A phenylalanine on a helix is the landmark of this site, with several heavy-chain side chains of the antibody Fv gathered around it. The target is a DNA-binding NtrC family response regulator from Alphaproteobacteria. All structures and rankings here are model predictions, and none comes from an experiment.

Target: MMIDGKRILVVEDEFIVAAMLCDTLEDNGAVPLGPVGRVAEGLTVIAQGGIDAAVLDWNLAGEPGTPLAEALAERGIPFVIATGYGSVEAPFADRPILGKPYISANLIEKLSALF

Starting design: VH: EVQLVESGGGLVQPGGSLRLSCAASGFTLSSYFLNWVRQAPGKGLEWVGEIMSGKYGGTTHYAESVKGRFTISRDDSKNSLYLQMNSLKTEDTAVYYCARSSFTKDGGIFSYTFENPWGQGTTVTVSS VL: DIVMTQTPLSLSVTPGQPASISCKSSQSLDNLLLGSALNWVLQKPGQSPQRLIYEVSNRDSGVPDRFSGSGSGTDFTLKISRVEAEDVGVYYCMQLLKGTTFGQGTKLEIK

This is the structural model for those sequences.
């Protein structure tokens, strides 16, 4: 698996969705980090380092995902943006998008393409 | 025998604080998400919040009506769940139940549901 | 938040007659990764709530087969084929997909 052994941060405020993402990553050999549901928590985890990639929910309990995307981009960490349907504005509009609802294969495909 | 027993309810003035406990037995607490659900007198059920298992970071989530005032915690070594309630309001008057929820996967499909039994409830009354 | 709307809010049923409770969600509960996140909960008089049906249609252990659940998307139904005196209580639908929310409850009484 292209993601085997990769440390992948999960940023998601819906707790069951976050749990499903973590289990899906583990089933494919990745190491989920977090999950975190708030921008401030995510910034703390990003600052600690050791992240190979991220799955970033674009809307975190009404907070925009932009500060997390900026922190990830600053550190050269690739990420996939998860969204139910909504705009992802520049400068992050060119990131891989994972539309909700999604299946495991879609998640793994998008994440694998980052490596 | 699986049991959940709430305690710590009582009479408190608006603006006050109260800490509820839920003592668990008959199962491995650490494997479950844990929930508080309340029921105001003569009203329906309202989810208060949950705390995930340690596998998923042990994070907490709250209903909007209590966010910023209530804090859920767990101590798996003591088989206990807690609810710290601050800045209490009269609308917080209710019977408070604890319940566990299971998050499992079978055949590539996840399942998430509350499990029986729930606790018997503890009564919180917020009144001048 | 997903709002769960039950109808009717009250039922008075002659023993042996059927009962039906509708539950509608403000958003679809369909999900490709999660089994149907719609449960039915019963609270009998003076008791704590108890799960009756999980994932739309699966009866809990000890629940008689006269109880059946169905539905998908936004529309869900609990049916009792022949109501008995022990069925009295308040029935709640609940969703577990985005947080947890309950319907208003349907009180079942014997006529």

Numbering runs sequentially along each chain, not by an antibody scheme. The target helix offers a hydrophobic stretch (F15, I16, A19, M20) followed by an acidic one (D23, E26, D27). Each variant is made from and compared with the reference, the best design so far.

## Light-chain K98->N

With K98->N in CDR-L3, the variant ranks about level with the starting design, which stays the reference. Both side chains rest against target E14, so lysine's positive charge seems to add little, even beside an acid.

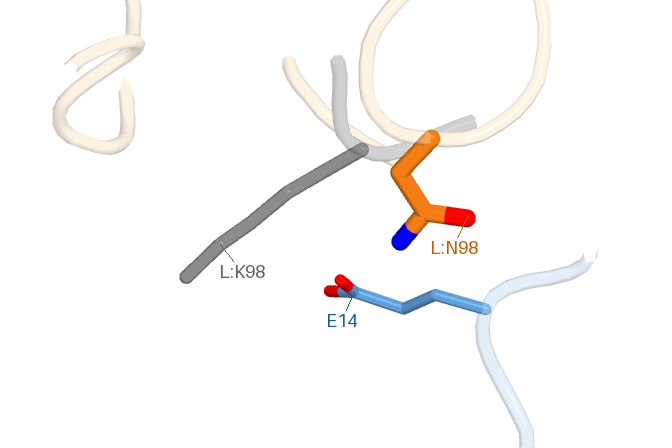
Light-chain K98->N beside target E14, with the old side chain gray, the new one orange and the target blue. Only one of the repeated predictions is pictured each time, with dashes for its possible hydrogen bonds; the discussion ignores those that don't recur across predictions.

## Heavy-chain F110->V

F110->V in CDR-H3 leaves the ranking essentially unchanged and is not kept. Valine still touches target M20 but no longer reaches D23. The pose shifts, and heavy-chain K105 gains a salt bridge to D23 while heavy-chain Y56 loses some packing. These gains and losses may cancel.

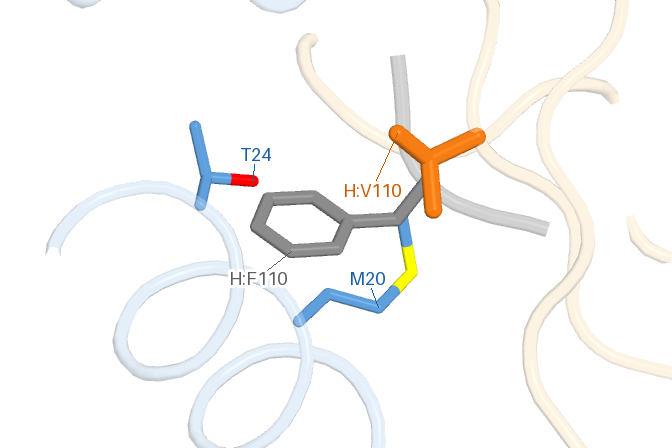
Heavy-chain F110->V near target M20 and T24, with the old binder laid onto the new pose.

## Light-chain L34->V

The CDR-L1 mutation L34->V ranks about the same, so leucine stays. The shorter valine keeps target I16 and gives up M20, which suggests that this particular contact with M20 is dispensable.

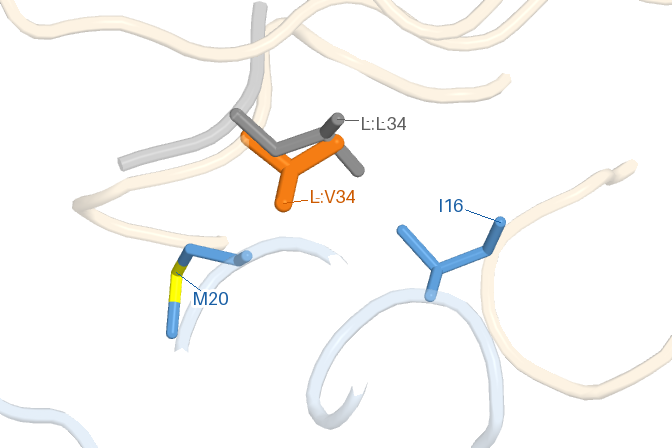
Light-chain L34->V with target I16 and M20.

## Heavy-chain F110->W

F110->W ranks higher and becomes the reference. Tryptophan preserves the packing against target M20 and D23 and adds a hydrogen bond to D23, although heavy-chain W47 loses touch with target F15. An indole combines a broad hydrophobic face with an NH donor, which probably suits this boundary between nonpolar and acidic surface.

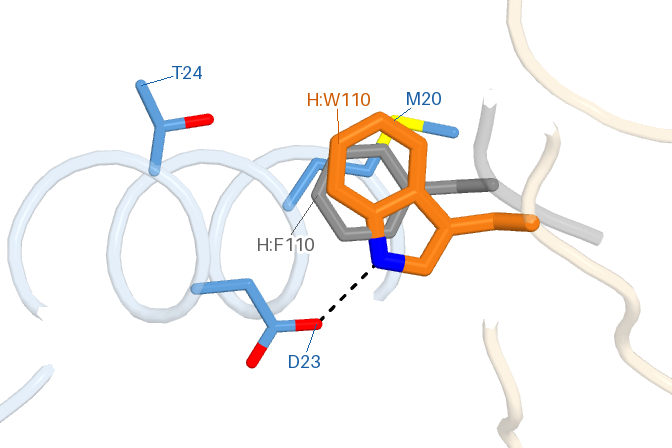
Heavy-chain F110->W with target M20, D23 and T24.

## Heavy-chain M52->W and F103->L

Together, M52->W in CDR-H2 and F103->L in CDR-H3 rank far lower. In the reference, M52 lies against target F15 and A19, while F103 covers I16, A19 and M20. The variant cannot be placed reliably on the target. Crowding at 52 and loss of the ring at 103 are both plausible causes, but the pair does not separate them.

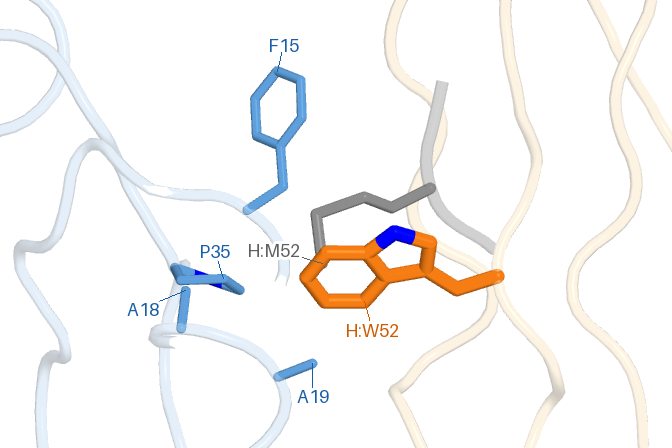
Heavy-chain M52->W with target F15, A18, A19 and P35.

## Heavy-chain F103->N

On its own, F103->N ranks lower. Asparagine keeps target M20 and hydrogen bonds to D23, but lets go of I16 and A19. The binder shifts, and heavy-chain W110 loses its own bond to D23. The new polar contact apparently cannot repay those losses.

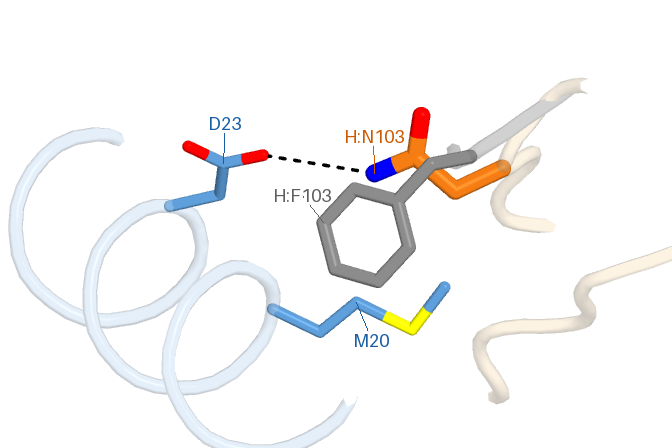
Heavy-chain F103->N near target M20 and D23, with the old binder overlaid on the new pose.

## Heavy-chain Y112->F

Removing a CDR-H3 hydroxyl with Y112->F gives a lower rank. Tyrosine touches target F15 and I16, whereas phenylalanine retains only I16. Heavy-chain M52 also slips off target A19. The hydroxyl has no modelled hydrogen bond to the target, but it may help seat the ring.

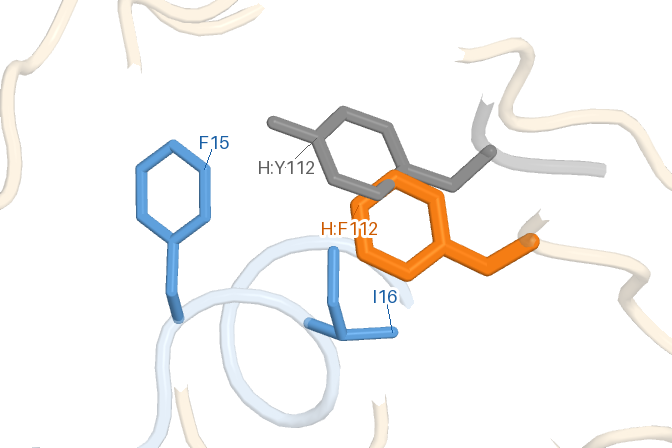
Heavy-chain Y112->F with target F15 and I16.

## Heavy-chain F103->Y

The F103->Y variant ranks lower than the reference. The ring still meets target A19 and M20 but leaves I16, and the shifted pose lacks the bond from heavy-chain W110 to target D23. Being aromatic is evidently not enough, and the added hydroxyl may be hard to accommodate.

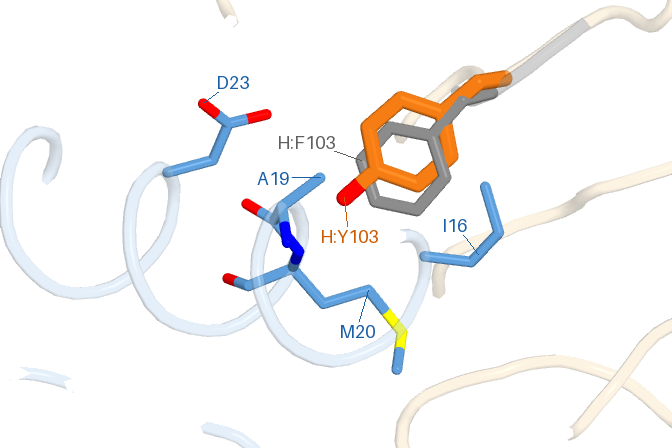
Heavy-chain F103->Y near target I16, A19, M20 and D23, with the old binder overlaid on the new pose.

## Heavy-chain F103->W and light-chain L33->M

Pairing heavy-chain F103->W with L33->M in CDR-L1 sends the rank far lower. Tryptophan contacts target M20 and D23 but misses I16 and A19, and again the pose moves and heavy-chain W110 loses its hydrogen bond. Methionine settles against target M20, which leucine only grazed. The resemblance to earlier variants points toward position 103, though neither mutation is tested alone.

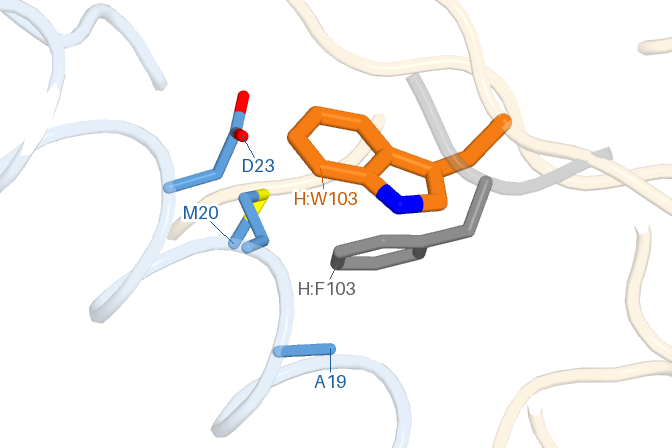
Heavy-chain F103->W near target A19, M20 and D23, with the old binder overlaid on the new pose.

## Heavy-chain K105->R and light-chain K98->V

The variant carrying K105->R in CDR-H3 and light-chain K98->V ranks far higher, and both mutations join heavy-chain W110 in the reference. Arginine keeps the salt bridge to target D27, valine stays against E14, and light-chain L33 picks up target I103.

Arginine can engage a carboxylate through two nitrogens, and a compact valine might help the light-chain loops settle. Still, the contacts change little for so large a gain, and neither mutation can claim it alone.

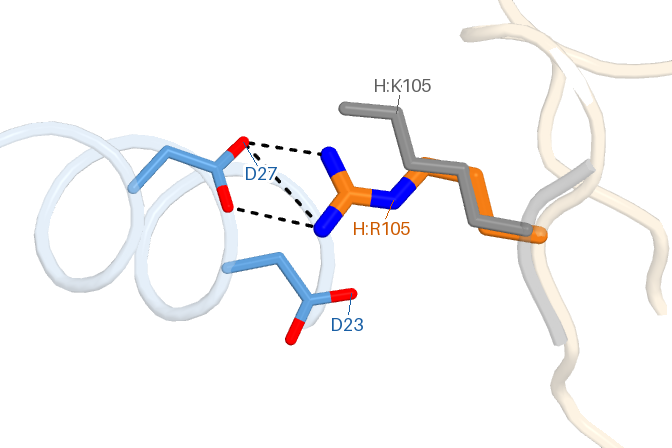
Heavy-chain K105->R with target D23 and D27.

## Heavy-chain Y112->W

Y112->W ranks far lower than the new reference. Tryptophan touches the same target residues, F15 and I16, but heavy-chain F33 loses F15 and light-chain L34 moves from I16 to M20. The larger ring probably disturbs the packing around it.

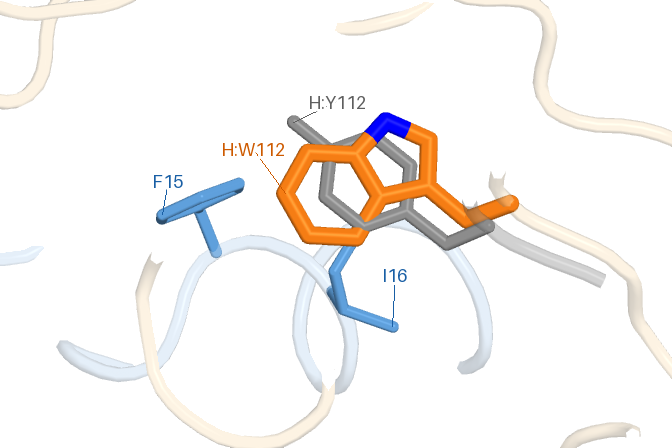
Heavy-chain Y112->W with target F15 and I16.

## Heavy-chain Y56->F

With Y56->F in CDR-H2, the design ranks far lower. Tyrosine lies along target A19, C22 and D23 and hydrogen bonds to D23, while the variant has no dependable docking arrangement. Since only the hydroxyl is removed, that bond is likely an important anchor.

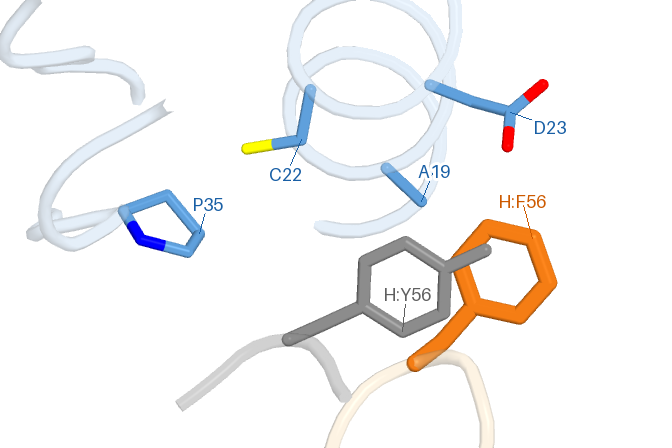
Heavy-chain Y56->F with target A19, C22, D23 and P35.

## Heavy-chain M52->R and Y56->R

Introducing M52->R and Y56->R together yields a far lower rank. The original pair covers target F15, A19, C22 and D23, but the new placement is too uncertain to read contacts from. Despite the nearby acids, two charges may be costly over this largely nonpolar surface. Their separate effects are unknown.

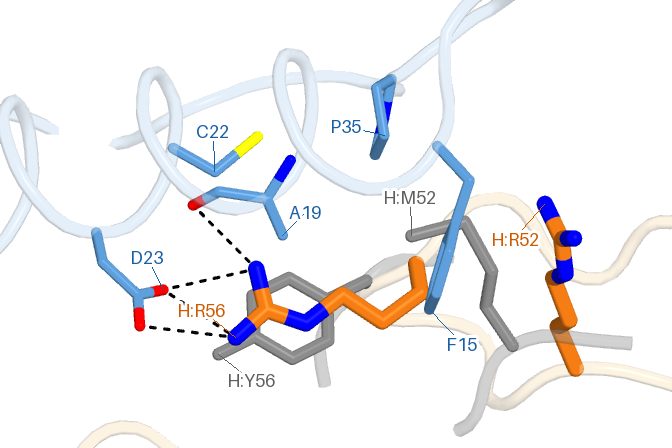
Heavy-chain M52->R and Y56->R with target F15, A19, C22 and D23.

## Heavy-chain F103->I

F103->I ranks far lower. Where phenylalanine spans target I16, A19 and M20, isoleucine gives no trustworthy pose. Hydrophobicity alone seems insufficient, and the series at this position suggests a close fit to the phenyl ring's size and shape.

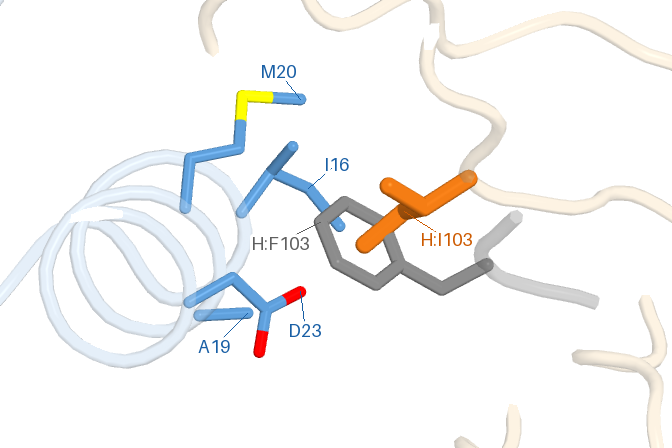
Heavy-chain F103->I with target I16, A19, M20 and D23.

## Light-chain L32->P

The CDR-L1 mutation L32->P ranks higher and is carried forward. Neither the reference's leucine nor the proline touches the target consistently, so contacts do not explain the gain. Proline restricts the backbone and might steady the loop.

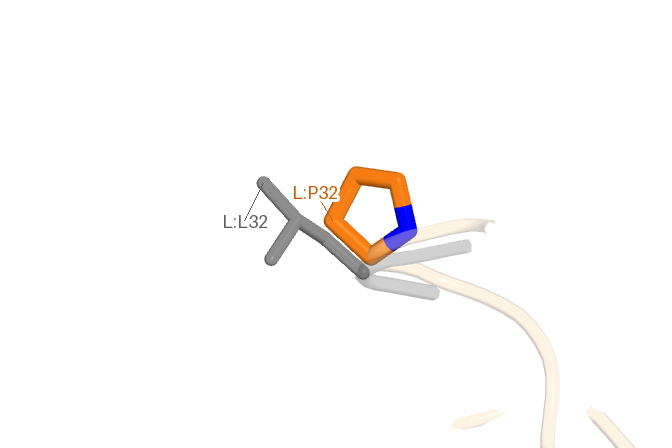
Light-chain L32->P, with no target residue close enough to draw.

## What this target wants

The best design combines heavy-chain K105->R and F110->W with light-chain L32->P and K98->V. It ranks far higher than the start, and its interface is predicted with confidence.

Final design: VH: EVQLVESGGGLVQPGGSLRLSCAASGFTLSSYFLNWVRQAPGKGLEWVGEIMSGKYGGTTHYAESVKGRFTISRDDSKNSLYLQMNSLKTEDTAVYYCARSSFTRDGGIWSYTFENPWGQGTTVTVSS VL: DIVMTQTPLSLSVTPGQPASISCKSSQSLDNPLLGSALNWVLQKPGQSPQRLIYEVSNRDSGVPDRFSGSGSGTDFTLKISRVEAEDVGVYYCMQLLVGTTFGQGTKLEIK

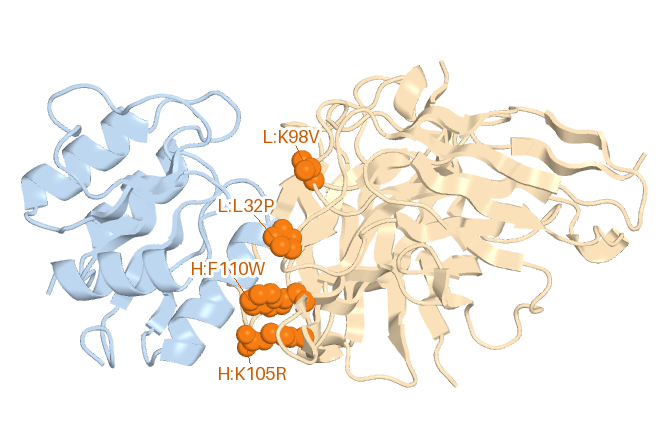
The final complex, with the target pale blue, the binder pale orange and side chains that differ from the start as orange spheres.

The predictions favor closely fitted packing over target F15, I16, A19 and M20. That means phenylalanine at heavy-chain 103 and tyrosine at 112, with heavy-chain M52 alongside, although it is only changed in pairs. At the acidic end, they favor hydrogen bond donors on rings, heavy-chain Y56 and W110, for target D23. Heavy-chain R105, facing target D27, is favored together with light-chain V98.

The light chain looks more forgiving, accepting valine at 34 and preferring proline at 32. The changes to avoid are in the heavy chain: removing the hydroxyl from Y56 or Y112, enlarging 112, putting arginines at both 52 and 56, or replacing F103, even with another aromatic residue.